# Shaping a minibinder against a MerR regulator

The starting design is a 71-residue minibinder with two helices joined by an acidic loop. It sits against a MerR DNA-binding transcriptional regulator from Kribbella, possibly just one domain of that protein.

Target sequence: MPIGPAAALYEVATSTLRWWEREGVLGTDRGADGRRRYGEEELRLIGFAYLRHVVGLMPLDKTAIVVSAAVEREKWQQTVTEEIAALAARIDDLTAAREYLQHLLTCTSDPPVDCPHLDAELIRRTPAGCFPTATNLTTAAHEAAH

Starting binder: SLSPAERAELTSRLISAKRAAFRLEEYLARYARENGDDDLDGDDDPEVRATEEQIFPLYYKIEAIKTLLRQ

This is the structural model for those sequences.
């Protein structure tokens, strides 16, 4: 598969695949015409790198370590362990954000900013004493903007 | 750790770098279509090479800013 179609398969630019090659994520393979060719193995590497770097937000240098077969096993294990922990922390934050939005749909407080659930979440997510109570959130936000 | 002002400045620079890279990527896609060759890269074509040489610094800048924002 040529570079154009290969890049299009994952909705990335051809320059992205060229950059991944420079960073050691992909190997170089050339057909009989001297042009870059992506066989089944190379397309799997692109897909794996896409899932780790683009979807998983893993830094490119760590993505190169994770996809490489030649990396020392202890370094590979440490890199994977660190990125699992980073993803777990991010999942926790997104879960909290989702739960907060779900609460907004059912909150009976008027105004919703006075909701005790909002107060509890703000206290849990901020350093102690940094935010006012929910009854003062609108005033505090206005003063912070000025 | 980053101050809110520093984070906002880095976020603005990240957005600008991504937009600049996207514009050049779109140019390369048009260039390939106009030349009827979806197999072109910077090793095969001087215009593609020159454009890639503008894109790659933006990719490195984007990664550097992302690293700073993770702190």
């Amino acid at each position: 598969m040529p570079i154009g179609p290969a890049a299009a398969l994952y909705e990335v630019a051809t320059s992205t695949l060229r950059w991944w090659e420079r960073e050691g994520v992909l190997g170089t393979d050339r057909g009989a015409d001297g042009r870059r060719r992506y066989g089944e193995e190379e397309l799997r590497l692109i897909g794996f790198a896409y899932l780790r770097h683009v979807v998983g937000l893993m830094p490119l240098d760590k993505t190169a370590i994770v996809v490489s077969a030649a990396v020392e096993r202890e370094k590979w294990q440490q890199t994977v362990t660190e990125e699992i922990a980073a993803l777990a922390a991010r999942i926790d934050d997104l879960t909290a954000a989702r739960e907060y939005l779900q609460h907004l749909l059912t909150c009976t407080s008027d105004p919703p900013v006075d909701c005790p659930h909002l107060d509890a979440e703000l206290i849990r997510r901020t350093p102690a004493g940094c935010f006012p109570t929910a009854t003062n959130l609108t005033t505090a936000a206005h003063e912070a903007a000025h | 750790s980053l101050s809110p002002a520093e984070r906002a400045e880095l976020t603005s620079r990240l957005i600008s770098a991504k937009r600049a890279a996207f514009r050049l990527e779109e140019y390369l896609a048009r260039y390939a279509r106009e030349n009827g060759d979806d197999d072109l890269d910077g090793d095969d074509d001087p215009e593609v090479r020159a454009t890639e040489e503008q894109i790659f610094p933006l990719y490195y800048k984007i990664e550097a800013i992302k690293t700073l924002l993770r702190q």

The binder's loop faces the target's arginines R18, R30, R35 and R36. Its second helix runs across the target's S15, T16 and W19 toward P59, while its first helix touches the target's A13.

Every structure and effect described here comes from computer prediction, not measurement. Each candidate adds mutations to the best design so far and is compared with it.

## D38Y+R70L

How does D38Y+R70L compare with the starting design?

Prediction: It probably matches it.

In the loop, Y38 still lies against the target's G4 and P5 but loses the backbone hydrogen bond to G4. On the second helix, L70 gives up arginine's links to the target's L57, P59 and E83. It also removes a positive charge near the target's K62, which may offset the losses. The starting design stays.

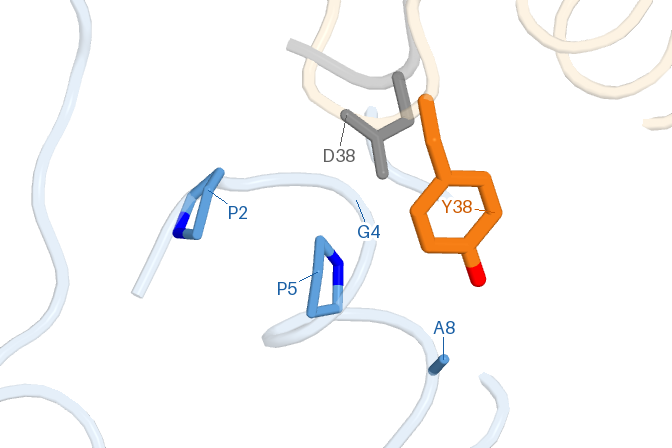
D38Y beside target P2, G4 and P5, with the old side chain gray, the new one orange and target residues blue. These views use one predicted model apiece and draw its polar contacts as dashes; the text goes by what most predictions agree on, which may be fewer bonds.

## Y60K+T67K

Up, down or flat: where does Y60K+T67K take binding?

Prediction: Up.

On the second helix, K60 keeps tyrosine's contact with the target's W19 but drops its hydrogen bond to E23. Where T67 made no lasting contact, K67 reaches the target's P59 and forms a salt bridge with D61. The binder's E63 also shifts from the target's W19 to L60. The new charge pair is a plausible reason for the gain, though neither mutation is tested alone. Both are carried forward.

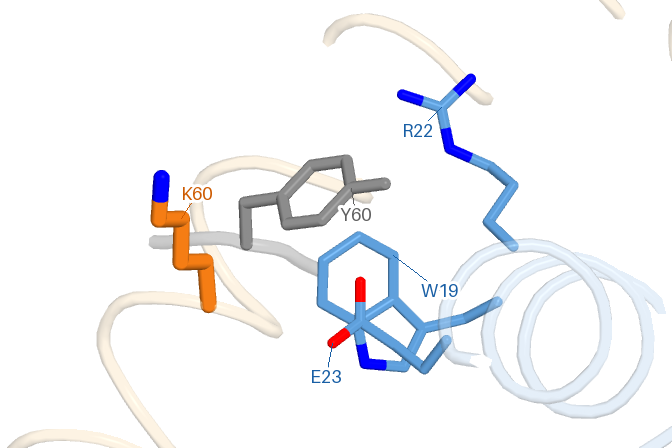
Y60K with target W19, R22 and E23.

## Y59R+E63T

Could Y59R+E63T weaken the interaction?

Prediction: Yes, it likely weakens it greatly.

The binder's Y59 hydrogen-bonds to the target's S15 and T16 and rests against W19. Its E63 hydrogen-bonds to the target's H53 and L60 backbone. The candidate cannot be placed reliably, so its contacts are unknown. Arginine may suit the aromatic site poorly, and threonine may be too short. We keep neither.

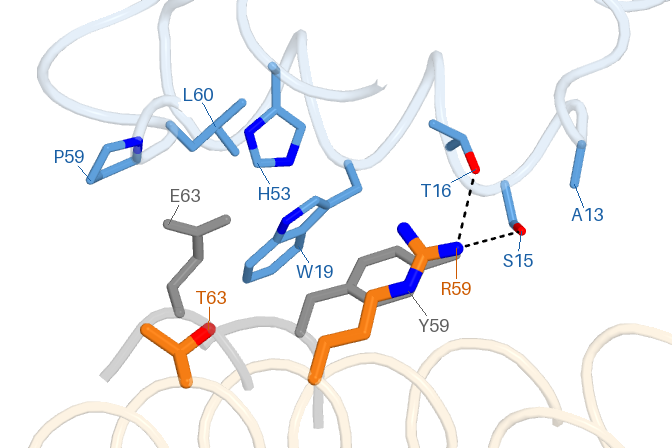
Y59R+E63T with target S15, T16, W19, H53 and L60.

## Y59L+E63N

Does Y59L+E63N improve binding?

Prediction: No, binding declines sharply.

Leucine still meets the target's W19, but it has no hydroxyl and loses S15 and T16. Asparagine, shorter than glutamate and uncharged, only grazes the target's H53 and L60. Losing hydrogen bonds at both positions probably explains the drop, and the pair is discarded.

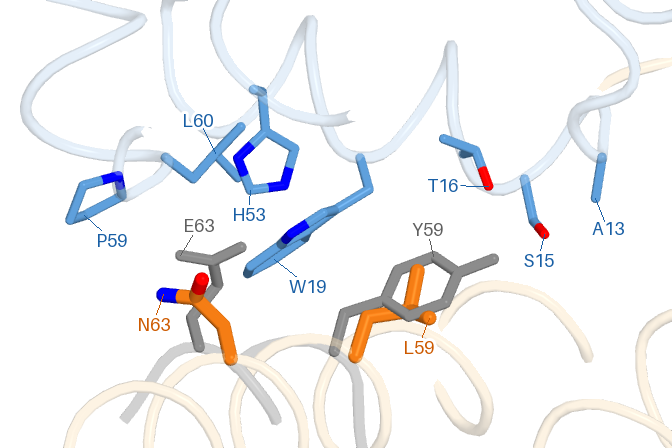
Y59L+E63N with target S15, T16, W19, H53 and L60.

## A8M+F56L

How does A8M+F56L fare against the best design so far?

Prediction: It probably falls far short.

Position 8, on the first helix, has no stable target contact before or after. On the second helix, F56 spans the target's S15, R18, W19 and R22, whereas leucine reaches only W19 and R22. A broad ring seems to cover this surface better, although A8M cannot be ruled out as a cause. Neither is retained.

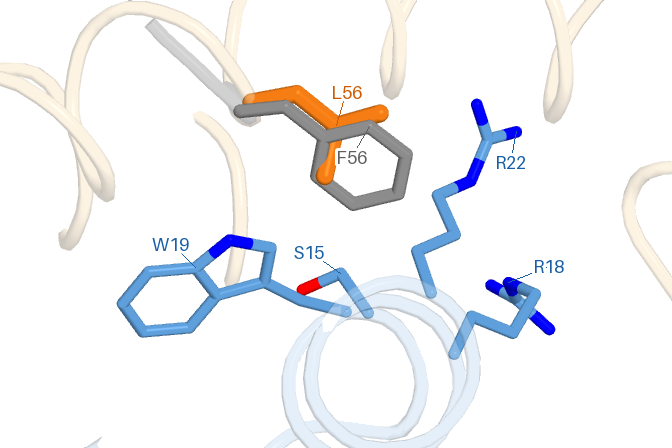
F56L with target S15, R18, W19 and R22.

## A8W+I55T

Does A8W+I55T send binding up, down or leave it flat?

Prediction: Flat.

Even tryptophan at position 8 finds no steady partner on the target. On the second helix, I55 leans on the target's S15, which the smaller threonine merely brushes. That contact appears dispensable, but the best design so far stands.

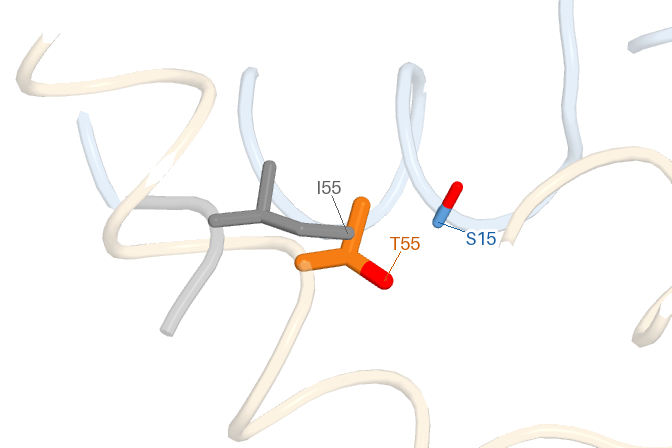
I55T beside target S15.

## L28I+D43E

Might L28I+D43E loosen the binder's hold?

Prediction: Unlikely; it should stay similar.

On the first helix, leucine and isoleucine both just skim the target around S15. In the loop, E43 keeps aspartate's salt bridges to the target's R30 and R36 but loses R18, while the binder's D41 picks up R30. Neighboring acids may be covering for one another. We adopt neither mutation.

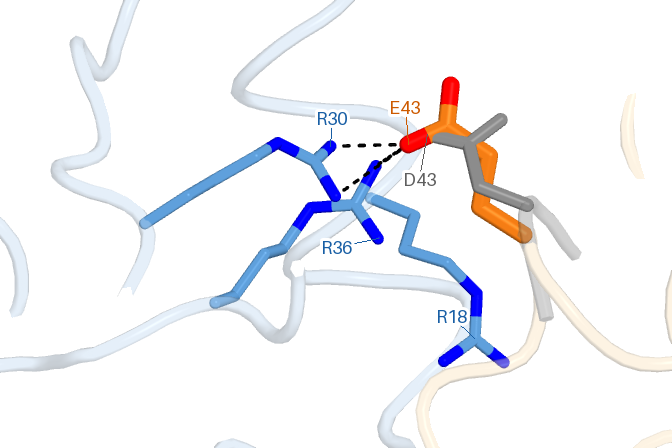
D43E with target R18, R30 and R36.

## A8S+E63Y

Is binding better with A8S+E63Y?

Prediction: No, it is much worse.

S8 remains out of steady contact. Y63 trades glutamate's hydrogen bonds to the target's H53 and L60 for contact with P59 and a hydrogen bond to D61. Meanwhile the binder's K67 loses its salt bridge to that same D61. A new hydrogen bond, it seems, need not repay those it displaces. The candidate is dropped.

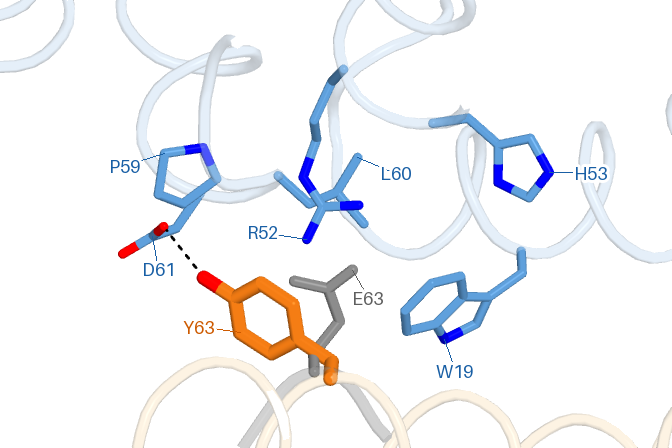
E63Y with target H53, P59, L60 and D61.

## E25Q+D43E

Where does E25Q+D43E stand against the best design so far?

Prediction: It probably underperforms.

On the first helix, Q25 touches the target's A13 just as glutamate does. E43 again keeps the target's R30 and R36 without R18, and the binder's D44 loses its bridge to R35. Since D43E is tolerated alongside L28I, suspicion falls on the charge removed at position 25, but that residue's contacts do not explain it. Both are set aside.

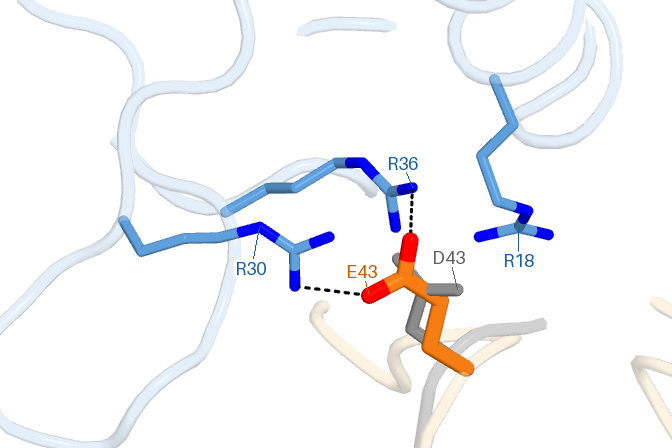
D43E with target R18, R30 and R36.

## E25D+D43N

Up, down or flat for binding with E25D+D43N?

Prediction: Down.

D25 keeps the target's A13 and adds a hydrogen bond to S15. Neutral N43 gives up aspartate's salt bridges and only brushes the target's R30. Removing an acid from among the arginines is a reasonable explanation, though shortening residue 25 may contribute. Neither goes forward.

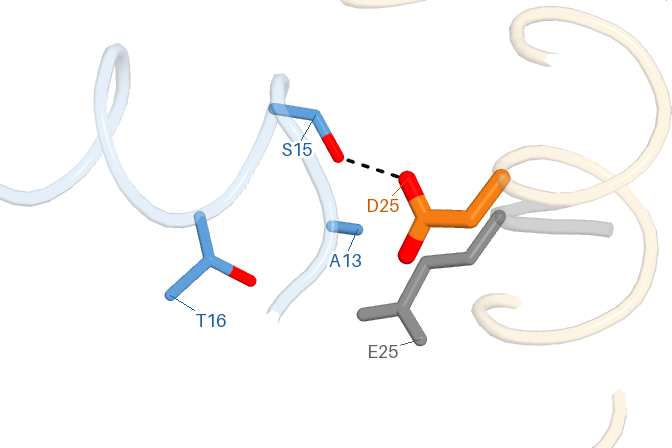
E25D with target A13, S15 and T16.

## A5G+E63I

Could A5G+E63I cost binding strength?

Prediction: Yes, it likely costs a great deal.

Position 5, on the first helix, has no steady target contact either way, though glycine can destabilize a helix. I63 lies against the target's W19, and its side chain cannot hydrogen-bond to H53 or L60. As with the other replacements here, glutamate's reach and charge appear to be missed. We leave both behind.

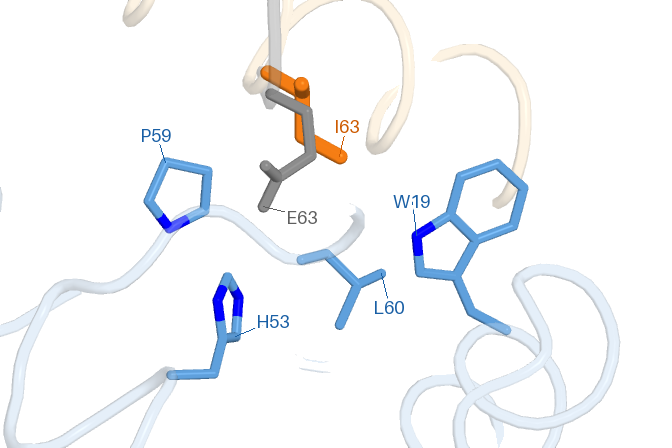
E63I with target W19, H53, P59 and L60.

## G42P+A50E

Does G42P+A50E bind better than the best design so far?

Prediction: Yes, binding improves.

In the loop, G42 hardly meets the target's R18, but proline settles against it. The binder's D39 gains backbone hydrogen bonds with the target's I3 and R35, and D41 bridges to R30, while D41 and D43 let go of R18. Proline may stiffen the loop in a useful shape. E50, on the second helix, makes no lasting contact, like the alanine before it, but its added negative charge could also help. Both are carried forward.

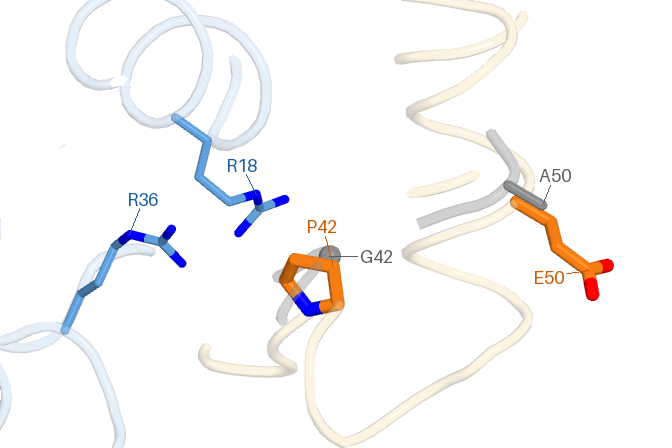
G42P+A50E with target R18 and R36.

## E52D+R70A

How does E52D+R70A measure up to the new best design?

Prediction: It probably does worse.

On the second helix, the shorter D52 keeps the salt bridge to the target's R18 and hydrogen-bonds to S15, but no longer nestles against either. The binder's Y59 loses its own bond to S15. A70 abandons the target's L57, P59 and E83. Losing R70 is tolerated in D38Y+R70L, so the disturbance around S15 may matter more. Neither mutation stays.

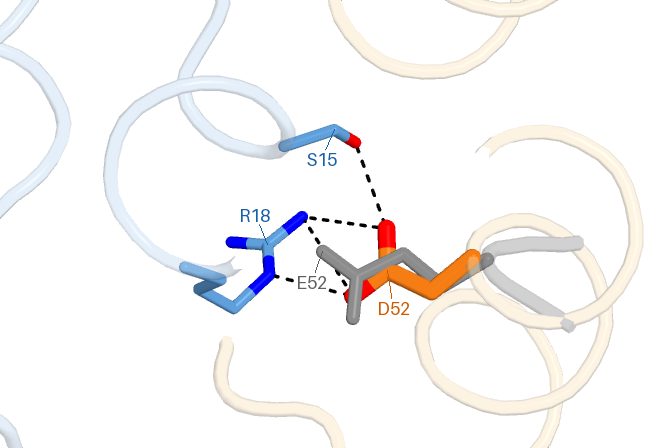
E52D with target S15 and R18.

## L40R+D43K

Which way does binding go with L40R+D43K: up, down or flat?

Prediction: Far down.

In the loop, L40 lightly touches the target's R18 and R35, and D43 pairs with R30. With both made positive, no dependable bound arrangement emerges. Repulsion from the target's arginines is the natural inference. The pair is rejected.

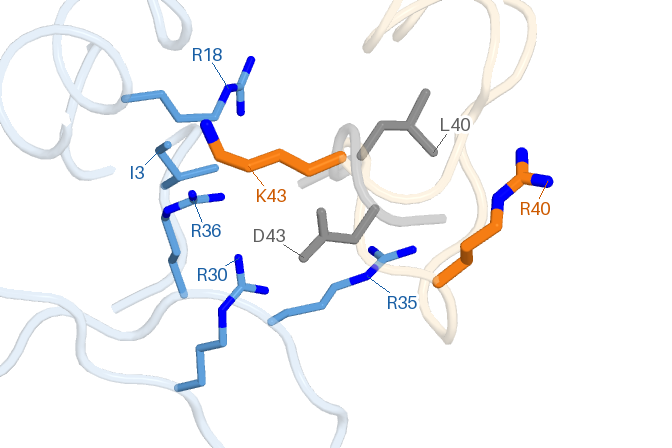
L40R+D43K laid onto the earlier design's pose, with target R18, R30, R35 and R36.

## P42Q+Y59V

Might P42Q+Y59V weaken the interaction?

Prediction: Yes, it likely weakens it severely.

The mutations remove the proline resting on the target's R18 and the tyrosine serving S15, T16 and W19. The candidate's position on the target is too uncertain to read new contacts. A looser loop and valine's lack of a ring and hydroxyl could both contribute. We keep P42 and Y59.

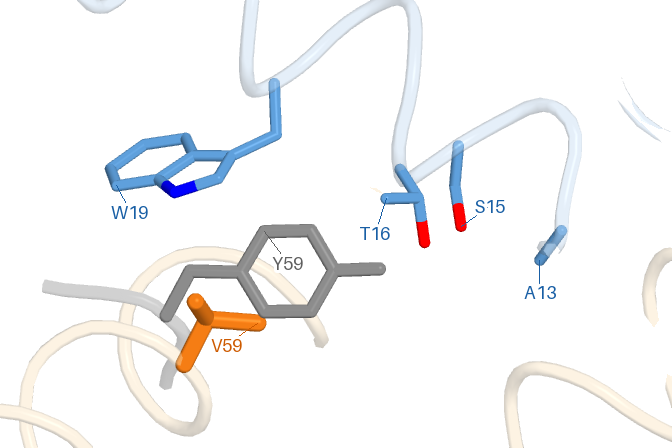
Y59V with target S15, T16 and W19.

## D44G+V48H

Does D44G+V48H strengthen binding?

Prediction: No, binding declines.

G44 loses aspartate's salt bridge to the target's R35, and the binder's D37 loses its bridge there too. On the second helix, H48 gives up valine's faint contact with the target's R18. The binder's D43 regains R18 and R36, apparently too little to compensate for a less acidic, possibly floppier loop. Neither is kept.

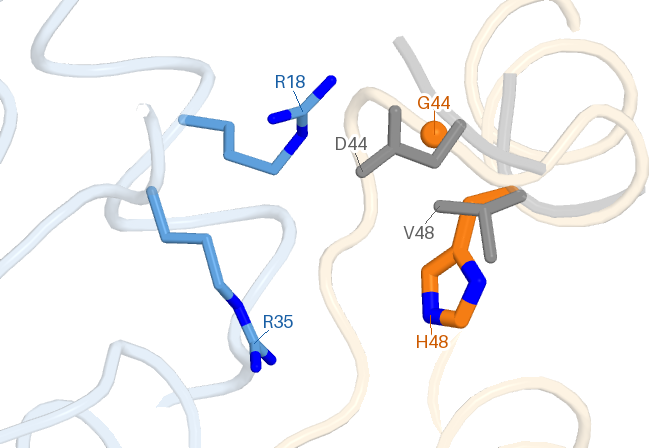
D44G+V48H with target R18 and R35.

## The resulting design

The best design overall carries G42P+A50E+Y60K+T67K. It is predicted to bind far better than the start, with a confidently modelled interface.

Final binder: SLSPAERAELTSRLISAKRAAFRLEEYLARYARENGDDDLDPDDDPEVRETEEQIFPLYKKIEAIKKLLRQ

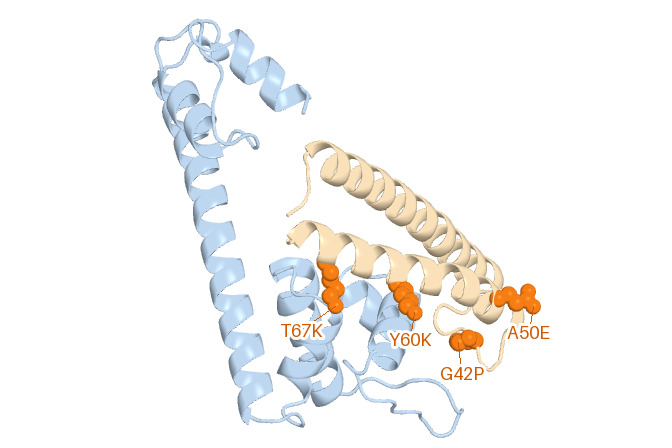
The whole final complex, with the target pale blue, the binder pale orange and side chains that differ from the start as orange spheres.

## What does this target want?

The predictions favor a second helix with a broad aromatic ring at 56 over the target's R18, W19 and R22, tyrosine at 59 for S15 and T16, and glutamate at 63 for H53 and the L60 backbone. Every candidate replacing one of these fares far worse, though always with a second mutation present. They also favor glutamate at 52 beside the target's R18, and lysines at 60 and 67, the latter pairing with the target's D61.

In the loop, they favor acids at 37, 39, 41, 43 and 44 facing the target's R30, R35 and R36, and proline at 42, which arrives together with E50. Glutamate remains preferred at 25, for unclear reasons, while binder positions 8, 28 and 55 appear more forgiving.

The predictions argue against making the loop positive, stripping its acids, or trading the second helix's hydrogen bonds for hydrophobic contact alone.